The starting design is a nanobody of 126 residues, modelled against several helices and an acidic loop of a DUF596 domain-containing protein from Enterobacterales.

Target sequence: MEIKTVCDAVSESACGLSIGAVWQHISVECAHIPDNDAFRVEVFFTLLERLMNEGKIRLASGGEYLGGTHGQQLQQLKDAWPRGNSEDEFDDLDDTGYWFLARSPAGIVWIMPDGREIWT

Starting nanobody: QVQLVESGGGLVQAGGSLRLSCAASGLTFSNGLRAWFRRAPGKEREFVAAINFKTGKPYYADSVKGRFTISRDHAKNTVSLQMNSLRPEDTAVYYCAAQAFRGVGGKYYFFEFPYWGQGTRVTVSA

Modelled complex:
Amino acid sequence: MEIKTVCDAVSESACGLSIGAVWQHISVECAHIPDNDAFRVEVFFTLLERLMNEGKIRLASGGEYLGGTHGQQLQQLKDAWPRGNSEDEFDDLDDTGYWFLARSPAGIVWIMPDGREIWT
Amino acid sequence: QVQLVESGGGLVQAGGSLRLSCAASGLTFSNGLRAWFRRAPGKEREFVAAINFKTGKPYYADSVKGRFTISRDHAKNTVSLQMNSLRPEDTAVYYCAAQAFRGVGGKYYFFEFPYWGQGTRVTVSA
Repeated sequence: MEIKTVCDAVSESACGLSIGAVWQHISVECAHIPDNDAFRVEVFFTLLERLMNEGKIRLASGGEYLGGTHGQQLQQLKDAWPRGNSEDEFDDLDDTGYWFLARSPAGIVWIMPDGREIWT
Repeated sequence: QVQLVESGGGLVQAGGSLRLSCAASGLTFSNGLRAWFRRAPGKEREFVAAINFKTGKPYYADSVKGRFTISRDHAKNTVSLQMNSLRPEDTAVYYCAAQAFRGVGGKYYFFEFPYWGQGTRVTVSA
């Protein structure tokens, strides 16, 4: 499965939805691939970077857009990413989007073609 | 038509306990999260606890771990939040929310929390 194919599909299906929905939709598209943890992470960051560079999304926290370059903003997510050595039940990613709800340093704002902003 | 209704809020002294309940109607069994959020006056809404309605796996914000317990009852389509050792900073309107799924092309995608209750007020006096 090509990264571009999954990114194209999820950019359509998760448009207007939260960062956790983006992750869950990637997991759905990758369900047929065994041992897909690393691949899903690669798709996730590839897709977010693409959408940010195209001006289709911005990252935000606490009602405010993140500062810095797109790379710096994505690095905040990477720095917070679960490491798989869970000492509590919050650190594991699952298909419900829990980590993004409780732990993610940012969420998504969608920038629609008419300029309308959808804060998720 | 999906409806979520919270109950069990009230006034309680610090150190006390309350049990909140959230009854769902029009929402059939779901694999997604049922969650409690709260909003204190002048603050943003914040996550409190969630439960995977199918598996029963619970999740808690750090601020409530060890004090709050979330549970679900499949037969009554309800989610409950037992709140112990309450503190004045727990004062807020508490909201129940539910994830939903949509089938598209034979695949099942969740929506975030499209369904929210009207809230139940919890006041914890010093």

Every structure here is predicted, and every judgment about binding is inferred from those predictions without any measurement. Residues are numbered sequentially along each chain, not by an antibody scheme.

In the binder's CDR1, L33 rests on target T96 and Y98. In CDR2, Y59 lies against target F90 and Y98 and hydrogen-bonds to target D94. CDR3 sets K107 and Y109 on the target helix bearing V28 and E29, and F113 on target L101. The framework also takes part: F47 covers target Y98, L101 and A102, and D62 forms a salt bridge with target R103.

The first candidate combines L33->A, at the contact with target T96 and Y98, and K57->R, where a CDR2 lysine leans on target E89. The calculation favors it, and it becomes the current lead. A33 has no stable partner, R57 only grazes target E89 and D95, and binder F37 leaves target L101. These sparser contacts do not explain the gain.

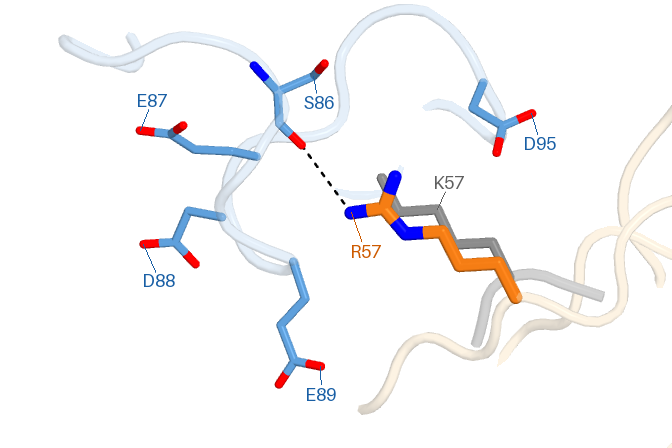
Binder mutation K57->R near target E89 and D95, with the old side chain in gray, the new one in orange and target residues in blue. The close-ups each come from a single predicted structure, whose polar contacts are dashed; the text goes by what most predictions agree on, which may be fewer bonds.

Next, N52->G removes a CDR2 side chain that hydrogen-bonds to target D95. This candidate is disfavored, and the model cannot place it reliably on the target. The asparagine's amide probably helps position CDR2 against the acidic loop, which glycine has no side chain to do.

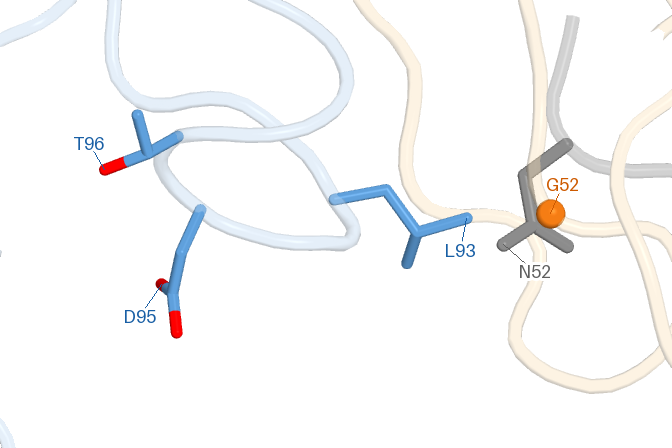
N52->G beside target L93, D95 and T96.

A33->Y enlarges a CDR1 residue with no regular contact, while Y109->S shortens a CDR3 residue that lies on target S13, H25 and V28 and hydrogen-bonds to target E29. The pair is strongly disfavored, with no dependable binding arrangement. Serine likely cannot cover the helix as a ring does, and the new tyrosine may crowd CDR1; either could be responsible.

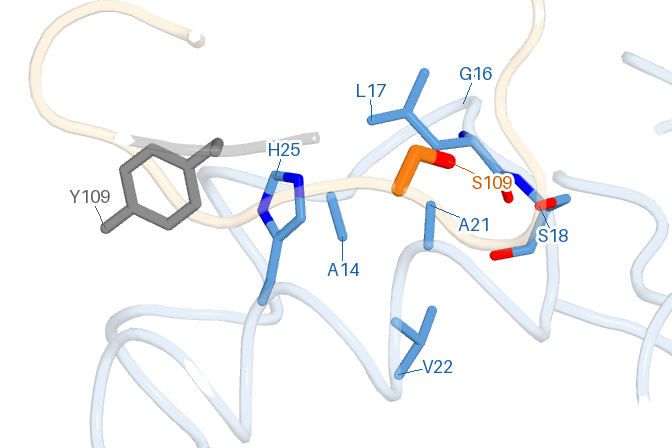
Y109->S, overlaid on the earlier pose, with target A21, V22 and H25 among the residues shown.

Two CDR3 positions change in Q99->G and F111->G. The glutamine brushes target T96, and the phenylalanine sits against target L17. The calculation disfavors this candidate heavily and leaves its placement uncertain. Two glycines may loosen the loop, besides giving up a hydrophobic contact.

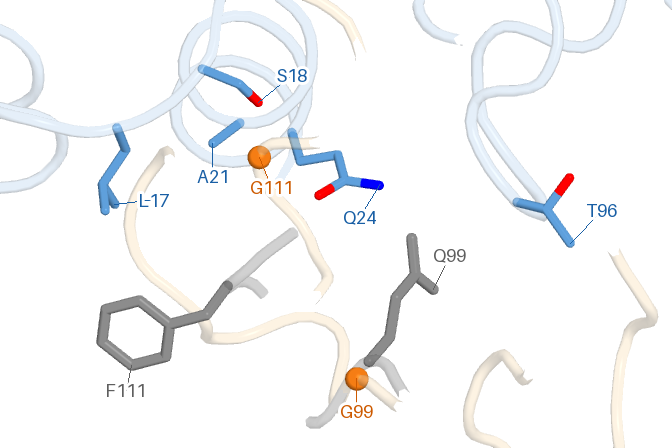
F111->G and Q99->G, overlaid on the earlier pose, near target L17, Q24 and T96.

Q99->I puts a branched hydrocarbon at the light contact with target T96, and F113->Y adds a hydroxyl to the ring resting on target L101. The result is strongly disfavored, and no convincing complex emerges. Each mutation reverses some local polarity, so a lost amide or a poorly accommodated hydroxyl could be the cause.

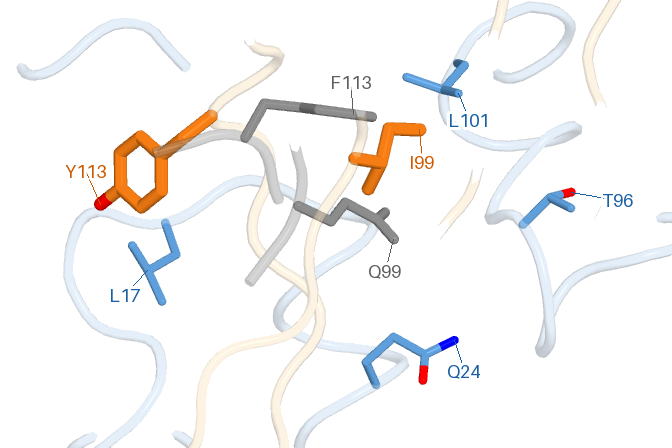
F113->Y and Q99->I with target L17, Q24, T96 and L101.

Another candidate shortens the amide near target T96 with Q99->N and, through Y109->F, removes the hydroxyl that bonds to target E29. It is disfavored by a wide margin and has no trustworthy pose. Even conservative mutations can be costly: the glutamine's reach, the tyrosine's hydrogen bond or both may matter.

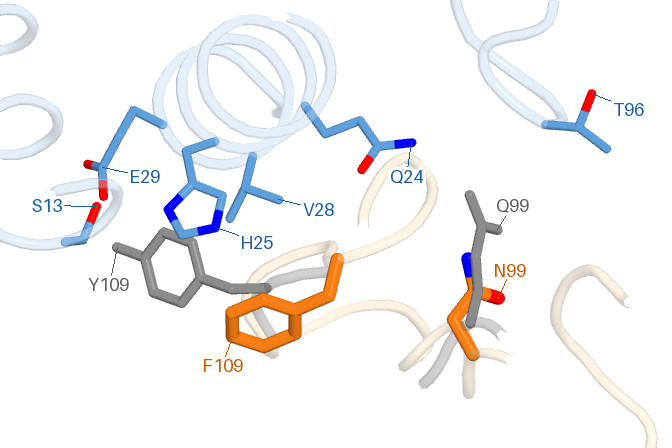
Y109->F and Q99->N, overlaid on the earlier pose, near target H25, V28, E29 and T96.

G32->N adds a side chain at a CDR1 position that makes no consistent contact. This mutation is favored and joins the current lead. N32 also has no stable partner, but framework Y60 gains a backbone hydrogen bond to target R103. The benefit seems indirect, perhaps arising from a change in loop shape.

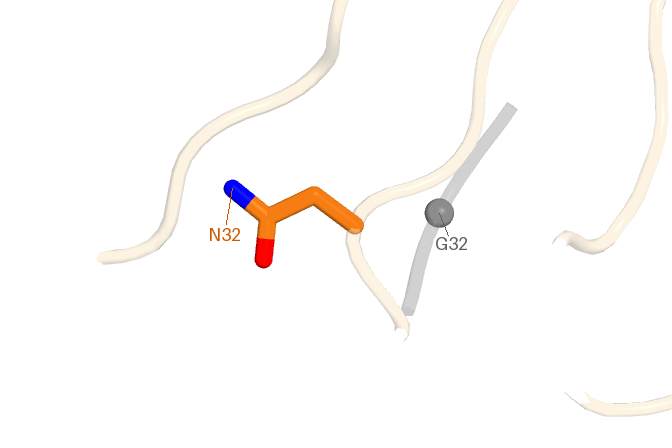
G32->N, with no target residue near enough to draw.

In CDR3, Y108->E exchanges a ring that skims target V28 for an acid. The calculation has no preference, so the current lead keeps its tyrosine. E108 makes a backbone hydrogen bond to target Q24. The ring appears dispensable, and the new bond brings no evident net gain.

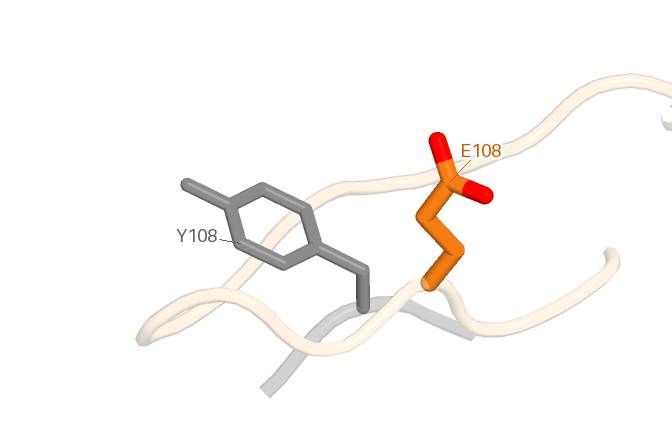
Y108->E, with no target residue within drawing range.

Q99->E, F110->H and E112->G arrive together in CDR3. In the current lead, Q99 hydrogen-bonds to target Y98, F110 touches target Q24 and bonds through its backbone to target Q24 and H25, and E112 hydrogen-bonds to target S18. The trio is strongly disfavored and cannot be positioned with confidence. A new charge near the acidic loop, a more polar ring and lost hydrogen bonds are all plausible causes.

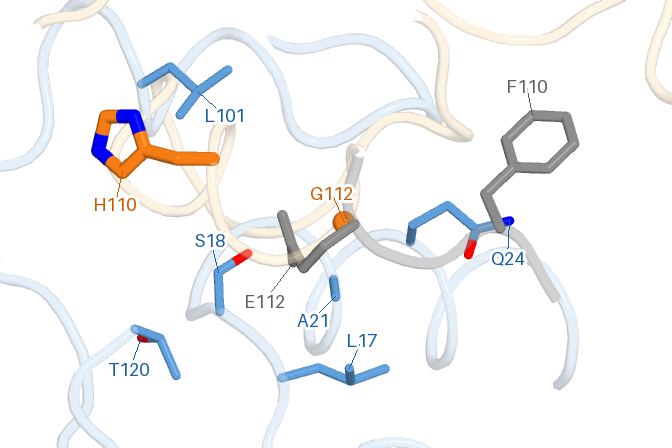
F110->H and E112->G, overlaid on the earlier pose, near target L17, S18, A21 and Q24.

P58->T replaces a CDR2 proline lying against target F90, while E112->G removes the glutamate bonded to the side chain and backbone of target S18. The calculation strongly disfavors the combination. Neither new residue holds a contact, although binder Y59 now meets target F90. Giving up two separate attachments probably outweighs that addition.

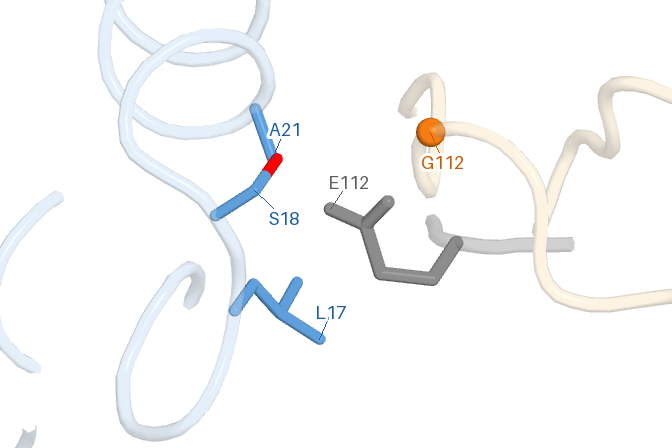
E112->G beside target L17, S18 and A21.

N52->Q and Y59->W enlarge two CDR2 residues that hydrogen-bond to target D94. N52 also touches target T96, and Y59 nestles against target Y98 and W99. This candidate is neither favored nor disfavored and is not carried forward. Q52 just reaches target T96, and W59 lies on target D94 and Y98. Both hydrogen bonds disappear, but binder R57 moves from target D92 into a salt bridge with target D94, which may compensate.

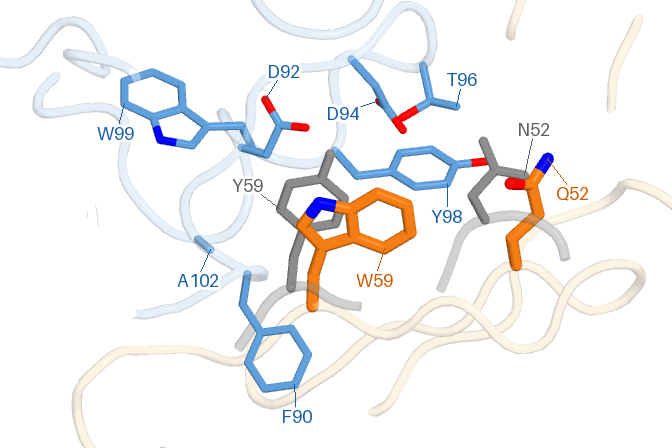
Y59->W and N52->Q among target D94, T96, Y98 and W99.

Y108->E, at the glancing contact with target V28, is now paired with F111->L, at the contact with target L17. The calculation strongly favors this candidate, and both mutations enter the current lead. L111 stays on target L17, and E108 bonds through its backbone to target Q24. Binder A33 gains a backbone hydrogen bond to target Y98, while binder K107 loses its salt bridge to target E29. Since Y108->E alone is neutral on the same background, the gain points to F111->L, at least in this pairing. Leucine may let the nanobody settle better while preserving a hydrophobic contact that glycine cannot supply.

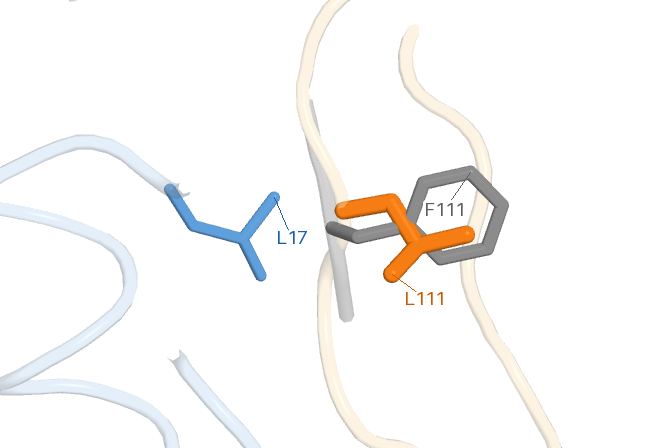
F111->L next to target L17.

The next candidate carries F53->W in CDR2 with K107->R and P114->A in CDR3. Of the old residues, only K107 has a steady partner, target V28. The set is favored and becomes the current lead. R107 keeps that contact, while W53 and A114 make no lasting ones. Binder N52 gains a hydrogen bond to target D94, and binder E112 loses contacts with target L17 and S18. A shift in seating may be responsible, but no single mutation can be credited.

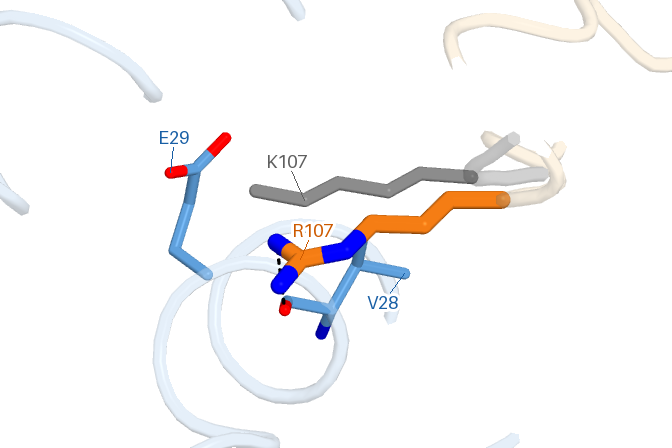
K107->R beside target V28 and E29.

P58->T and E112->G are tried again on this background, where the proline only grazes target E89 and the glutamate target L17. The pair is disfavored. T58 keeps the faint contact and G112 has none. Although binder F37 and Y59 find new partners, hydrogen bonds from binder A33, N52 and Y59 to target Y98, D94 and D92, respectively, are lost. One or both original residues may therefore support loop shape.

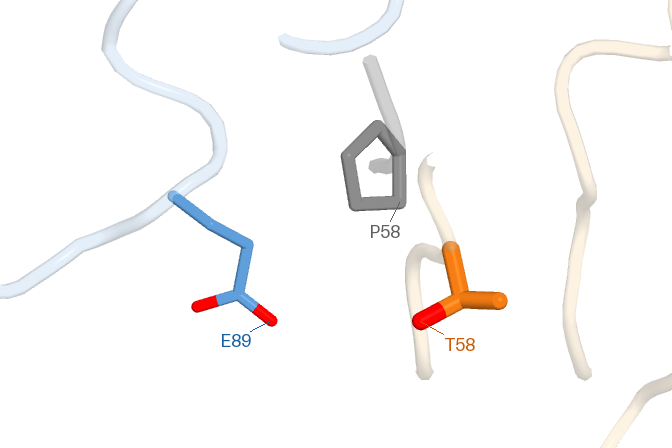
P58->T near target E89.

F29->L changes a binder CDR1 residue with no persistent target contact. The calculation is indifferent, and the current lead stands. Leucine finds no partner either, suggesting that either hydrophobic side chain serves here.

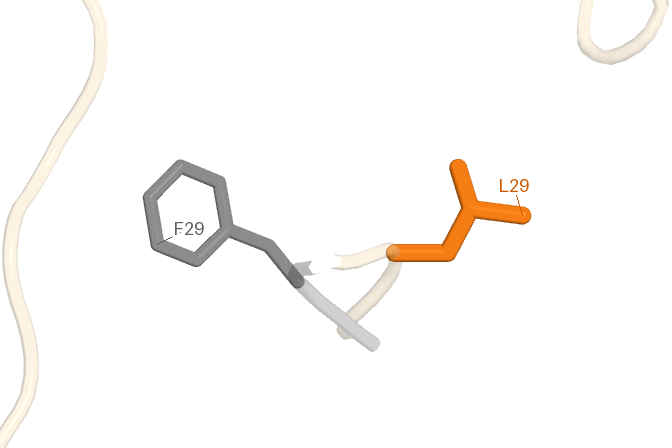
F29->L, with no target residue close enough to show.

G105->L adds bulk at a CDR3 position that does not steadily touch the target. It is strongly disfavored. L105 brushes target E12, binder V104 and Y109 gain contact with target S13, and binder E112 bonds to target S18, but the hydrogen bonds from binder A33, N52 and Y59 to target Y98, D94 and D92 break. Glycine may permit a loop conformation that keeps both sides of the interface seated.

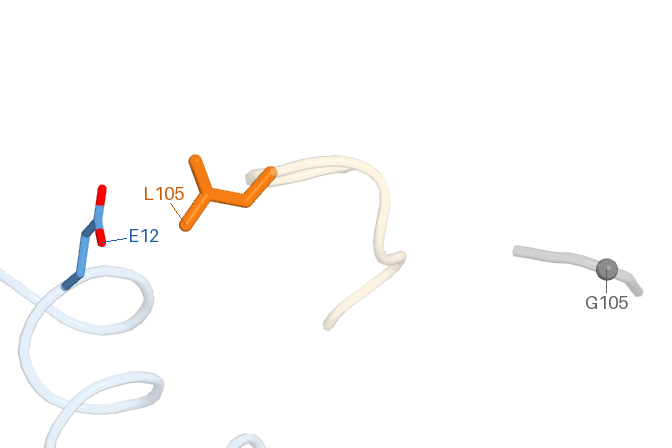
G105->L near target E12, with the earlier binder overlaid on the new pose.

A33->Y and N52->Y put rings at two positions adjoining target Y98, where N52 also bonds to target D94, and R107->L alters the contact with target V28. The calculation disfavors this candidate sharply and finds no reliable placement. Crowding around target Y98 is a reasonable guess, consistent with the other candidate containing A33->Y, though neither isolates that mutation.

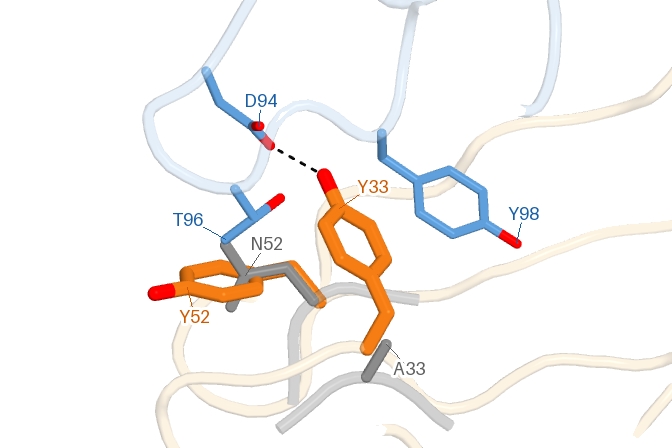
A33->Y and N52->Y with target D94, T96 and Y98.

The best design overall carries G32->N, L33->A, F53->W, K57->R, K107->R, Y108->E, F111->L and P114->A. It is strongly favored over the start, and its interface is predicted with confidence.

Final nanobody: QVQLVESGGGLVQAGGSLRLSCAASGLTFSNNARAWFRRAPGKEREFVAAINWKTGRPYYADSVKGRFTISRDHAKNTVSLQMNSLRPEDTAVYYCAAQAFRGVGGREYFLEFAYWGQGTRVTVSA

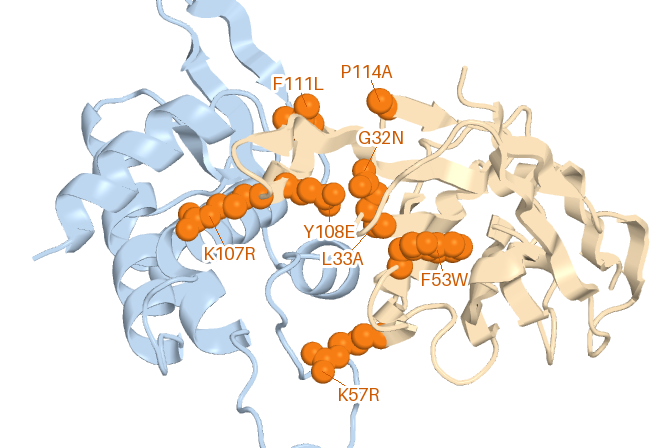
The final complex, with the target in pale blue, the binder in pale orange and side chains that differ from the start as orange spheres.

Against this target, the predictions favor a binder that holds the acidic loop and the helices together. The loop suits hydrogen-bond donors and positive charges: binder N52 and Y59 bond to target D94, while binder R57 and K65 pair with target D92 and D88. Nearby, a small residue at binder position 33 fits against target Y98, the binder's aromatic F47 and F113 cover target L101, and its acidic D62 meets target R103.

On the other side, the favored CDR3 places Y109 against target H25, V28 and E29, sets R107 on target V28, and offers the backbone of E108 and F110 to target Q24. Leucine is preferred at binder position 111, at least alongside E108. Binder Q99 and E112 are prudent to keep, although they change only in combination with other mutations.

The predictions argue against glycine at binder position 52 and leucine at 105, and, less directly, against a large ring at 33 or new glycines in CDR3. Added contacts alone are a poor guide, because a mutation at the edge of the interface can cost hydrogen bonds elsewhere.